Researcher: The target is an HTH crp-type domain-containing protein from Oceanisphaera avium.

Target sequence: MDMPNLNSEPKLIANQLWGAMPHRVRQRLAPFLKRVPLTSGTELTEAGKKCCFVYFPTHGQVTIFYVMSPKYEVVIASVGKEGIVGACTLVEGPVFKLRSLVNVSGSAYRLPSSLLKTELVQNTQLQSVFLSYLHQRMLDASQMALCNRFHTIEQQLSRFLLSVSTAAPAQHIFLTQELIAKNLGVRREGVTLAASKLQRLGVICYHRGHIHILNREHLSQCACECDFDASLPI

Starting nanobody sequence: QVQLQESGGGLVQAGGSLRLSCAASGSVSGIKSVGWYRQAPGKQRELVAVIVREEAHYADSVKGRFTISRDNAKNTVYLQMDSLRPEDTAVYYCNAHTDRGLSGIYWGQGTQVTVSS

Predicted complex (target, then binder):
């Protein structure tokens, strides 16, 4: 349920990164926000295409792929109400290797990236907010690399299914083994074996991309303890 | 490198109209957005309007009175300002963004708009 629009404050939207921005910046940018639906299966940004907008999701989930080629891509991030889609438009570099696909339907507020960039060059507090966010994203990607190196695919698959289930508790889980492999950064054959094992244990039922969690507590026991959104300083 | 040249400023009576132009030259193929900011004496520079691809966005203070448009053949962006008020008096700056991140932000030198009562 969306938050009501309040007259006495800058537009308050249910996105944590937006809410962390300085009050005066939010006042200046809020008139330029546009609410857009996030429809599962649609692309917000395409690899190799210029992107002129950033998106602040309020609910739903957007998957960020690093794309080597149409056949070879991997998920590097999932973005919900804690973050922003299209951050690549704010920096120089090979930003054209990223694409963004809506995984869980929801809603977002869209903003021309040029307006955010102009604020960033002028406001050190805003710079700190975005540097902290990007640092957390780097830590999340590092945790994924650690997980790939030291945890079994079964552990990673169990963690991933719990994460998807938590993000979309009312939605049917439909994920091909190829898409799961992209999300975990592993080979599809490994996903096939891990899914078969979880199914034999009675933890999940998997058929042609349709996934049912039969025993959530047991699934949690199979999962590694990696938590990309709640990484703590050590 | 992108160079921006504003024109069309001047003195006008309240209720009147002006059209500002921003001509872009140099490496113009990388421009992703063009907009107008203004700065009144003693105030901070504020966004007036921006055009991104074919989509226009306006500050609340100018909605319904100002129209931003683009002529891609001439690499020129226009700001049509109607129903001008004394509070619209400011230096108007053209701003362009390229795909080079924070290094790709360019400003014109500004053009004065003065609205007399």
């Amino acid at each position: 349920m969306d938050m009501p629009n309040l007259n006495s404050e800058p537009k308050l939207i249910a996105n944590q990164l937006w809410g962390a921005m300085p009050h005066r910046v939010r006042q200046r940018l809020a008139p330029f926000l546009k609410r857009v639906p996030l429809t599962s299966g649609t692309e917000l940004t395409e690899a190799g295409k210029k992107c002129c907008f950033v998106y602040f999701p309020t609910h739903g989930q957007v998957t960020i792929f690093y794309v080597m080629s149409p056949k070879y891509e991997v998920v590097i991030a999932s973005v919900g109400k804690e973050g922003i889609v299209g951050a690549c438009t704010l920096v120089e570099g090979p930003v054209f290797k990223l694409r963004s696909l809506v995984n869980v339907s929801g809603s977002a507020y869209r903003l021309p990236s040029s307006l955010l960039k102009t604020e960033l060059v002028q406001n050190t507090q805003l710079q700190s907010v975005f540097l902290s966010y990007l640092h957390q994203r780097m830590l999340d990607a590092s945790q994924m690399a650690l997980c790939n190196r030291f945890h079994t695919i079964e552990q990673q698959l169990s963690r991933f299914l719990l994460s998807v289930s938590t993000a979309a508790p009312a939605q049917h889980i439909f994920l091909t083994q190829e898409l799961i492999a992209k999300n975990l950064g592993v080979r599809r054959e490994g996903v096939t074996l891990a899914a078969s094992k979880l199914q034999r244990l009675g933890v999940i039922c998997y058929h042609r991309g349709h996934i049912h969690i039969l025993n959530r507590e047991h699934l949690s026991q199979c999962a590694c303890e990696c938590d990309f959104d709640a990484s703590l300083p050590i | 490198q992108v160079q921006l040249q504003e024109s069309g400023g001047g003195l006008v009576q309240a209720g009147g109209s002006l059209r500002l132009s921003c001509a872009a030259s140099g490496s113009v193929s990388g421009i992703k957005s063009v907009g107008w900011y203004r700065q009144a004496p003693g105030k901070q520079r504020e966004l007036v309007a921006v055009i991104v691809r074919e989509e226009a966005h306006y500050a609340d203070s100018v909605k319904g009175r100002f129209t931003i448009s683009r002529d891609n053949a001439k690499n020129t962006v226009y700001l049509q300002m109607d129903s001008l008020r004394p509070e619209d008096t400011a230096v108007y700056y053209c701003n362009a963004h390229t795909d080079r991140g924070l290094s790709g932000i360019y400003w014109g030198q500004g053009t004065q708009v003065t609205v007399s009562s």

Modeller: All structures and binding effects here are computational predictions, not experimental measurements.

Researcher: With the starting nanobody as the template, what does Val52→Leu/Ser103→Arg do?

Modeller: Predicted binding is much weaker. In the template, Val52 in CDR2 rests against the target's Cys52, Phe53 and Pro112, while Ser103 in CDR3 only grazes target Glu92. The variant has no reliable placement on the target, so its contacts are unknown. Leucine may be too long for the valine's site, but either mutation could be responsible.

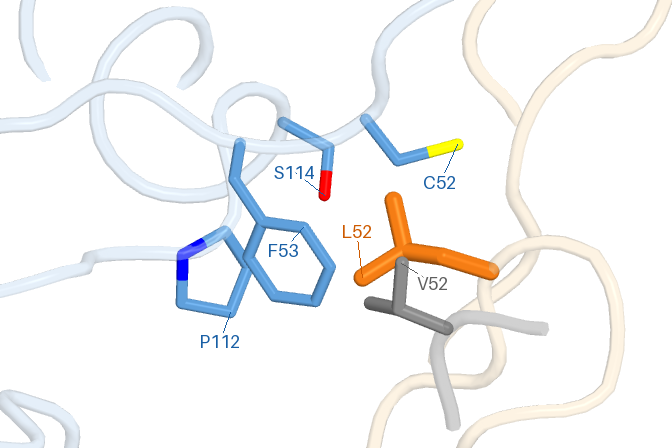
Val52→Leu, with the old side chain in gray, the new one in orange, and target Cys52, Phe53, Pro112 and Ser114 in blue. Throughout, dashed lines are the polar contacts of just the one model drawn; the discussion ignores those that don't recur across predictions.

Researcher: What about Ser29→Ile/Gly101→Asn?

Modeller: This variant comes out far behind in the prediction. Ser29 in CDR1 brushes target Lys50, and Gly101 in CDR3 skims the target's Thr89 to Glu92 stretch and Lys117. With both replaced, the binding position is uncertain. A side chain at 101 might crowd that surface or restrict the loop's shape, though the pair doesn't isolate that effect.

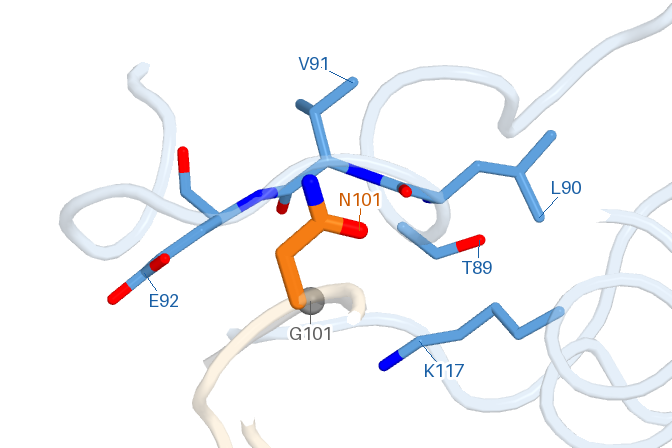
Gly101→Asn beside target Thr89, Leu90, Val91, Glu92 and Lys117.

Researcher: How does Tyr58→Thr/Leu102→Tyr fare?

Modeller: Predicted affinity is much lower. Tyr58 in CDR2 hardly reaches target Phe32, whereas Leu102 in CDR3 lies against Lys117 and Val121 on a target helix. No dependable complex emerges for the variant. Leucine's fuller contact makes its replacement the likelier cause, since a rigid ring may fit poorly there.

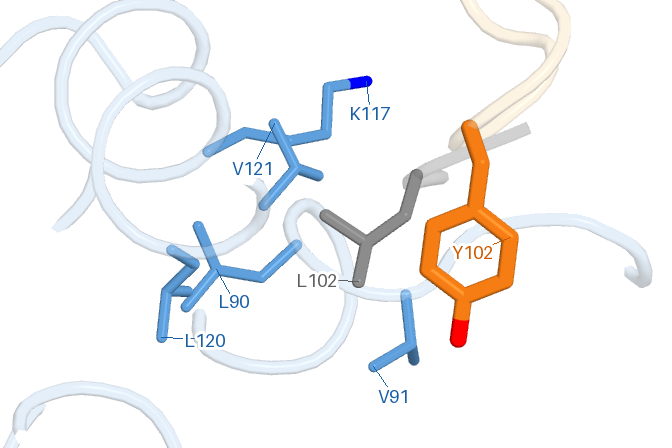
Leu102→Tyr with target Leu90, Val91, Lys117, Leu120 and Val121.

Researcher: And Ser29→Glu/Leu102→Tyr?

Modeller: The modelled interaction gets far weaker. Glutamate could in principle attract target Lys50, near the original serine, but the nanobody can't be placed well enough to tell. Both variants containing Tyr102 fall far behind, which suggests that the patch at target Lys117 and Val121 prefers leucine.

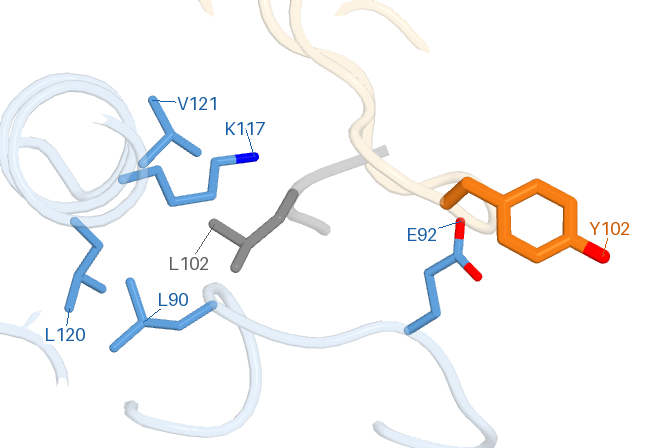
Leu102→Tyr, with the variant overlaid on the template's pose, near target Leu90, Glu92, Lys117, Leu120 and Val121.

Researcher: What happens with Ser29→Gly/Val52→Leu?

Modeller: It falls far behind the template in the prediction. Glycine removes a side chain that scarcely meets target Lys50, and leucine lengthens one already seated against target Cys52, Phe53 and Pro112. The new arrangement is unresolved. Leu52 now features in two large losses, which points toward it without proving it responsible.

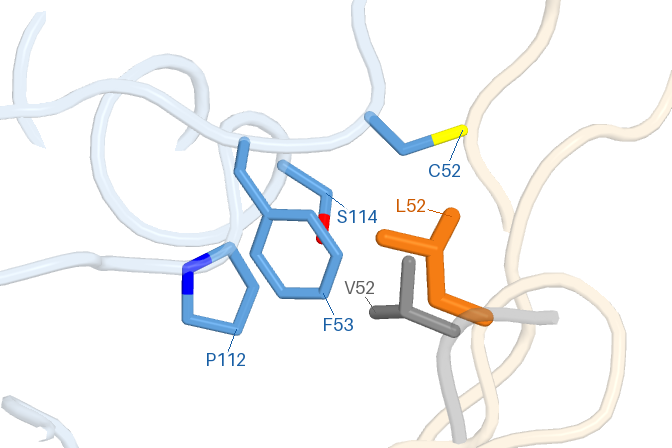
Val52→Leu next to target Cys52, Phe53, Pro112 and Ser114.

Researcher: What does Val52→Tyr do alone?

Modeller: Predicted binding is far weaker, and here the loss belongs to a single position. Valine's nonpolar contacts give way to a complex with no trustworthy geometry. Taken with the leucine variants, this suggests that target Cys52, Phe53 and Pro112 leave room for only a compact side chain.

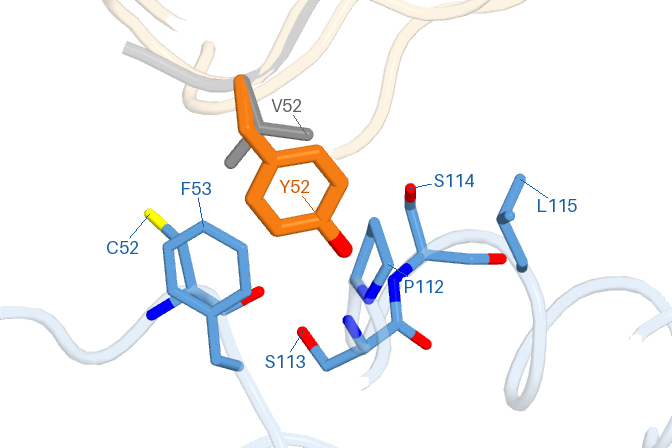
Val52→Tyr, with the variant superimposed on the template's pose, among target Cys52, Phe53 and Pro112 to Leu115.

Researcher: And Gly101→Tyr?

Modeller: Predicted affinity is much lower. Having no side chain, glycine lets CDR3 pass close to target Thr89 through Glu92 and Lys117. The tyrosine variant finds no convincing position. I infer that the loop needs glycine's small size or backbone freedom, which would also fit the asparagine result.

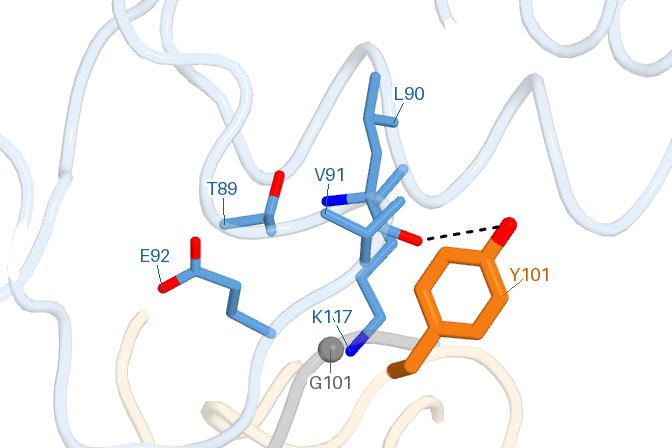
Gly101→Tyr with target Thr89, Leu90, Val91, Glu92 and Lys117.

Researcher: How about Asp99→Phe, also in CDR3?

Modeller: The prediction puts it far behind. Asp99 forms a salt bridge, a pairing of opposite charges, with target Lys50. Phenylalanine cannot do that, and where the variant would sit is unclear. Either the lost charge or the bulky ring could be the cause.

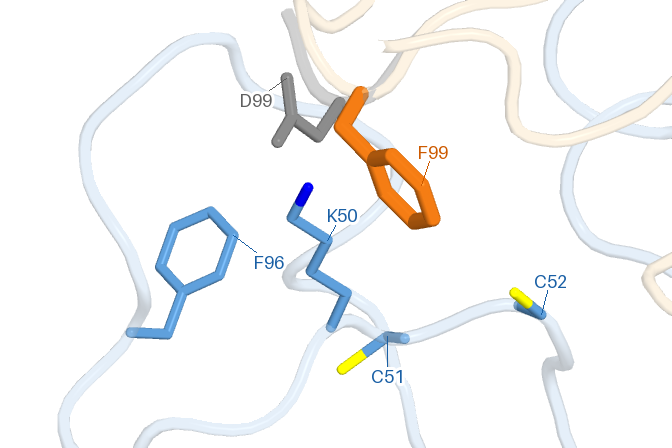
Asp99→Phe near target Lys50, Cys51, Cys52 and Phe96.

Researcher: What comes of His57→Gln/Asp99→Pro?

Modeller: Predicted binding is essentially unchanged, so the starting nanobody remains the template. In CDR2, Gln57 keeps histidine's packing against target Phe32 and Pro112 and adds a hydrogen bond to the Phe32 backbone. Pro99 leans on target Lys50 without a salt bridge, while binder Glu55 gains one with target Lys34. The bridge at 99 therefore seems dispensable, or at least replaceable by gains elsewhere, and phenylalanine's problem may have been its shape.

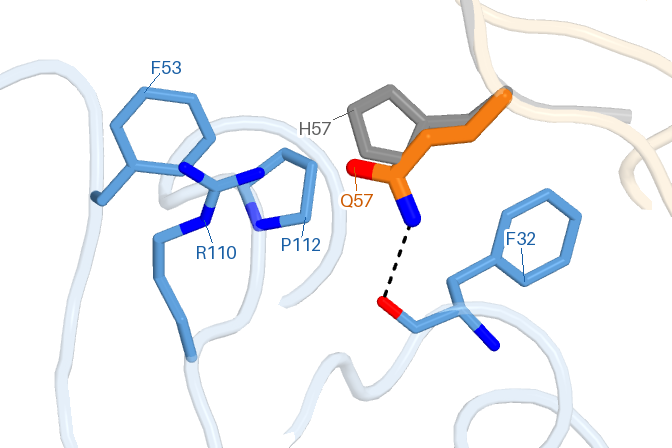
His57→Gln with target Phe32, Phe53, Arg110 and Pro112.

Researcher: What about Val50→Leu/Arg100→Asn?

Modeller: It comes out ahead in the prediction and becomes the template. Val50 in CDR2 only just reaches target Ser114 and Leu115, whereas the longer leucine settles against Pro112 and Leu115. In CDR3, Asn100 still touches target Glu92 but gives up arginine's salt bridge to it. Binder Ser103 gains a hydrogen bond to that glutamate, and binder Arg53 loses its bond to the backbone of target Lys50. Fuller nonpolar packing at 50 plausibly outweighs the losses, but neither mutation is isolated.

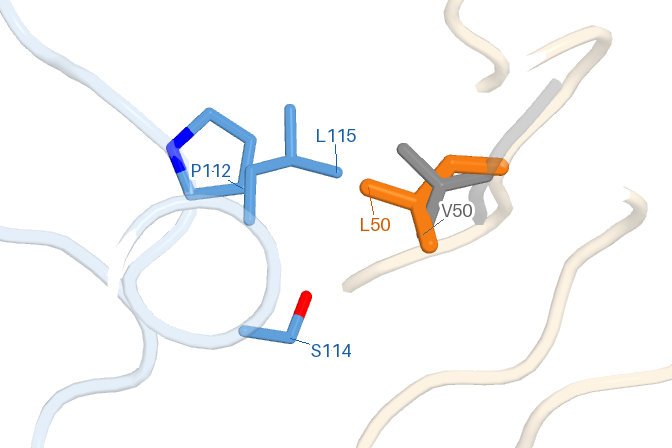
Val50→Leu beside target Pro112, Ser114 and Leu115.

Researcher: On that template, what does Ser33→Gly do?

Modeller: The modelled interaction gets weaker. Ser33 in CDR1 hydrogen-bonds to target Ser114, and glycine keeps no consistent contact with the target. The missing hydroxyl is the simplest explanation, although a more flexible loop could contribute. Serine stays.

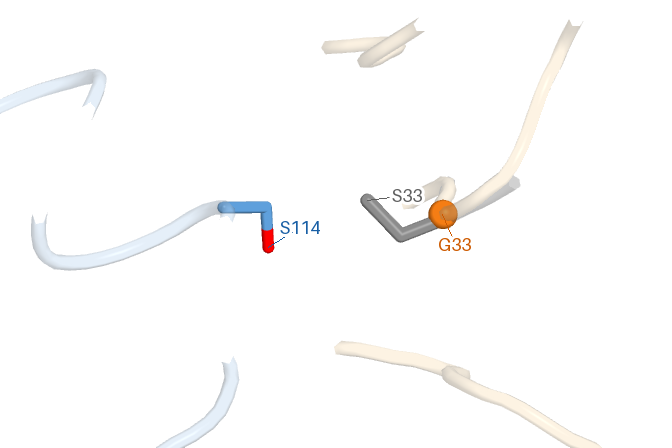
Ser33→Gly opposite target Ser114.

Researcher: And Asn100→Arg/Ser103→Arg?

Modeller: Predicted affinity is higher, and both mutations join Leu50 in the template. The restored Arg100 regains its salt bridge with target Glu92. Arg103 loses serine's hydrogen bond and merely brushes that glutamate, while binder Arg53 recovers its bond to the target's Lys50 backbone. Positive charge near an acidic residue is a reasonable explanation, though the credit can't be divided. Arg103 is tolerated here, which further implicates Leu52 in their earlier pairing.

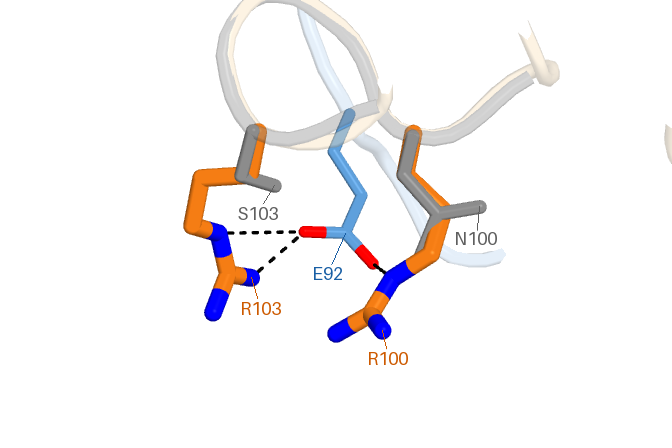
Asn100→Arg/Ser103→Arg with target Glu92.

Researcher: How does Leu50→Trp fare?

Modeller: Predicted binding is much weaker. Leucine fits against target Pro112 and Leu115, but with tryptophan no credible docking arrangement appears. The space that valine seems to underfill is probably too small for a rigid double ring.

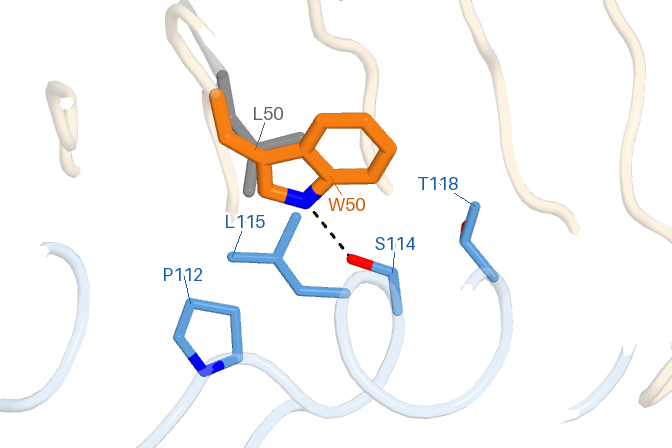
Leu50→Trp among target Pro112, Ser114, Leu115 and Thr118.

Researcher: What happens with Tyr58→Phe/His97→Lys?

Modeller: That variant lands far behind in the prediction. Tyr58 makes only glancing contact with target Phe32, but His97 in CDR3 lies against target Ser114 and Lys117 and hydrogen-bonds to Thr118. The variant's own contacts can't be established. Swapping the ring for a flexible, positive side chain beside target Lys117 looks the more damaging change, although the lost tyrosine hydroxyl could matter too.

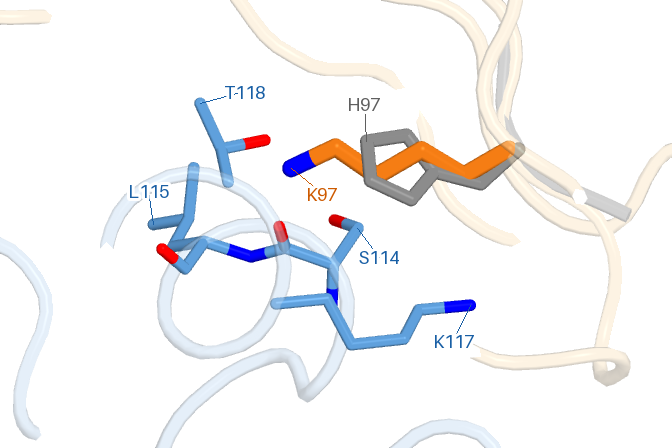
His97→Lys, with the variant overlaid on the template's pose, beside target Ser114, Leu115, Lys117 and Thr118.

Researcher: What about Lys32→Asp?

Modeller: The modelled interaction gets stronger, and Asp32 is carried into the template. This CDR1 position previously rested on target Cys52, and as aspartate it contacts target Lys50 as well. Replacing a positive charge with a negative one beside that lysine probably turns repulsion into attraction, although no salt bridge is predicted.

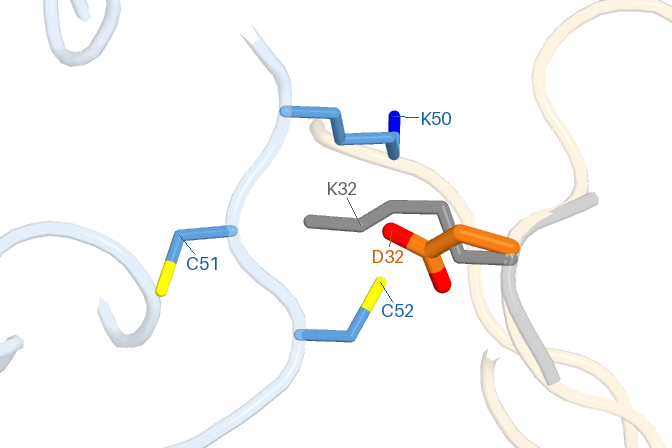
Lys32→Asp next to target Lys50, Cys51 and Cys52.

Researcher: And Ser33→Tyr/Leu50→Thr?

Modeller: Predicted affinity is far lower. Tyr33 lies against target Ser114 and Leu115 but lacks serine's hydrogen bond. The shorter, more polar Thr50 loses target Pro112 and hardly meets Leu115, and binder Asp32 loses its packing against target Cys52. The ring's new contacts apparently can't make up for all that, though each mutation's share is unknown.

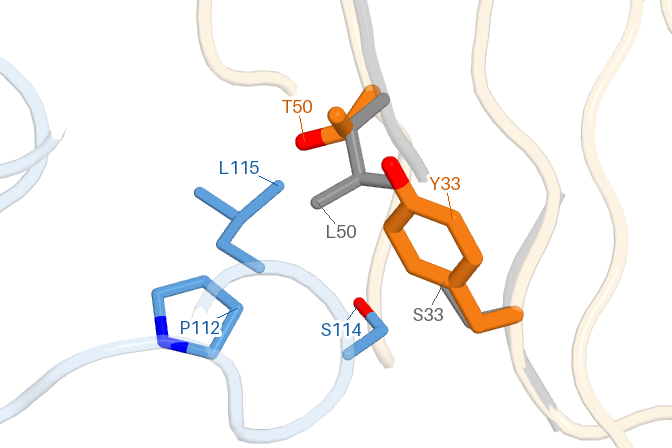
Ser33→Tyr/Leu50→Thr with target Pro112, Ser114 and Leu115.

Researcher: Which design is best overall?

Modeller: The one carrying Lys32→Asp/Val50→Leu/Ser103→Arg, with position 100 back at its original arginine. Its predicted binding is much stronger than the starting nanobody's, and its interface is modelled with confidence.

Final sequence: QVQLQESGGGLVQAGGSLRLSCAASGSVSGIDSVGWYRQAPGKQRELVALIVREEAHYADSVKGRFTISRDNAKNTVYLQMDSLRPEDTAVYYCNAHTDRGLRGIYWGQGTQVTVSS

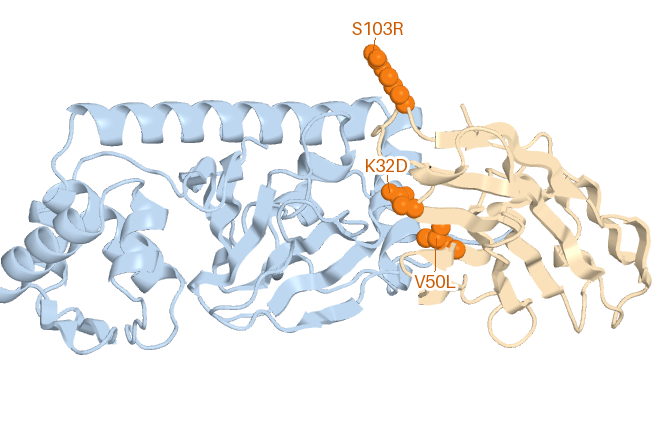
The whole final complex, with the target in pale blue, the binder in pale orange and the side chains that differ from the start as orange spheres.

Researcher: What does this target want from a binder?

Modeller: The predictions favor nonpolar side chains of closely matched size: leucine at binder position 50 against target Pro112 and Leu115, valine at 52 against target Cys52 and Phe53, and leucine at 102 against target Lys117, Leu120 and Val121. The binder's framework adds packing, with Leu47 on target Phe32 and Leu115, and Tyr37 and Trp107 on target Thr118, though those positions are untested.

They also favor keeping the hydrogen bonds from binder Ser33 to target Ser114 and from binder His97 to target Thr118, along with glycine at 101. The preferred charges complement the target's: binder Asp32 sits near target Lys50, binder Arg100 pairs with target Glu92, and the untested binder Glu55 pairs with target Arg110. Arginine at 103 is accepted, but its own contribution is uncertain.

The clearest things to avoid are large aromatic residues at binder positions 50, 52, 99 and 101, and glycine at 33. Leucine at 52, tyrosine at 33 or 102, threonine at 50 and lysine at 97 also look unfavorable in the predictions, although that evidence comes only from paired mutations.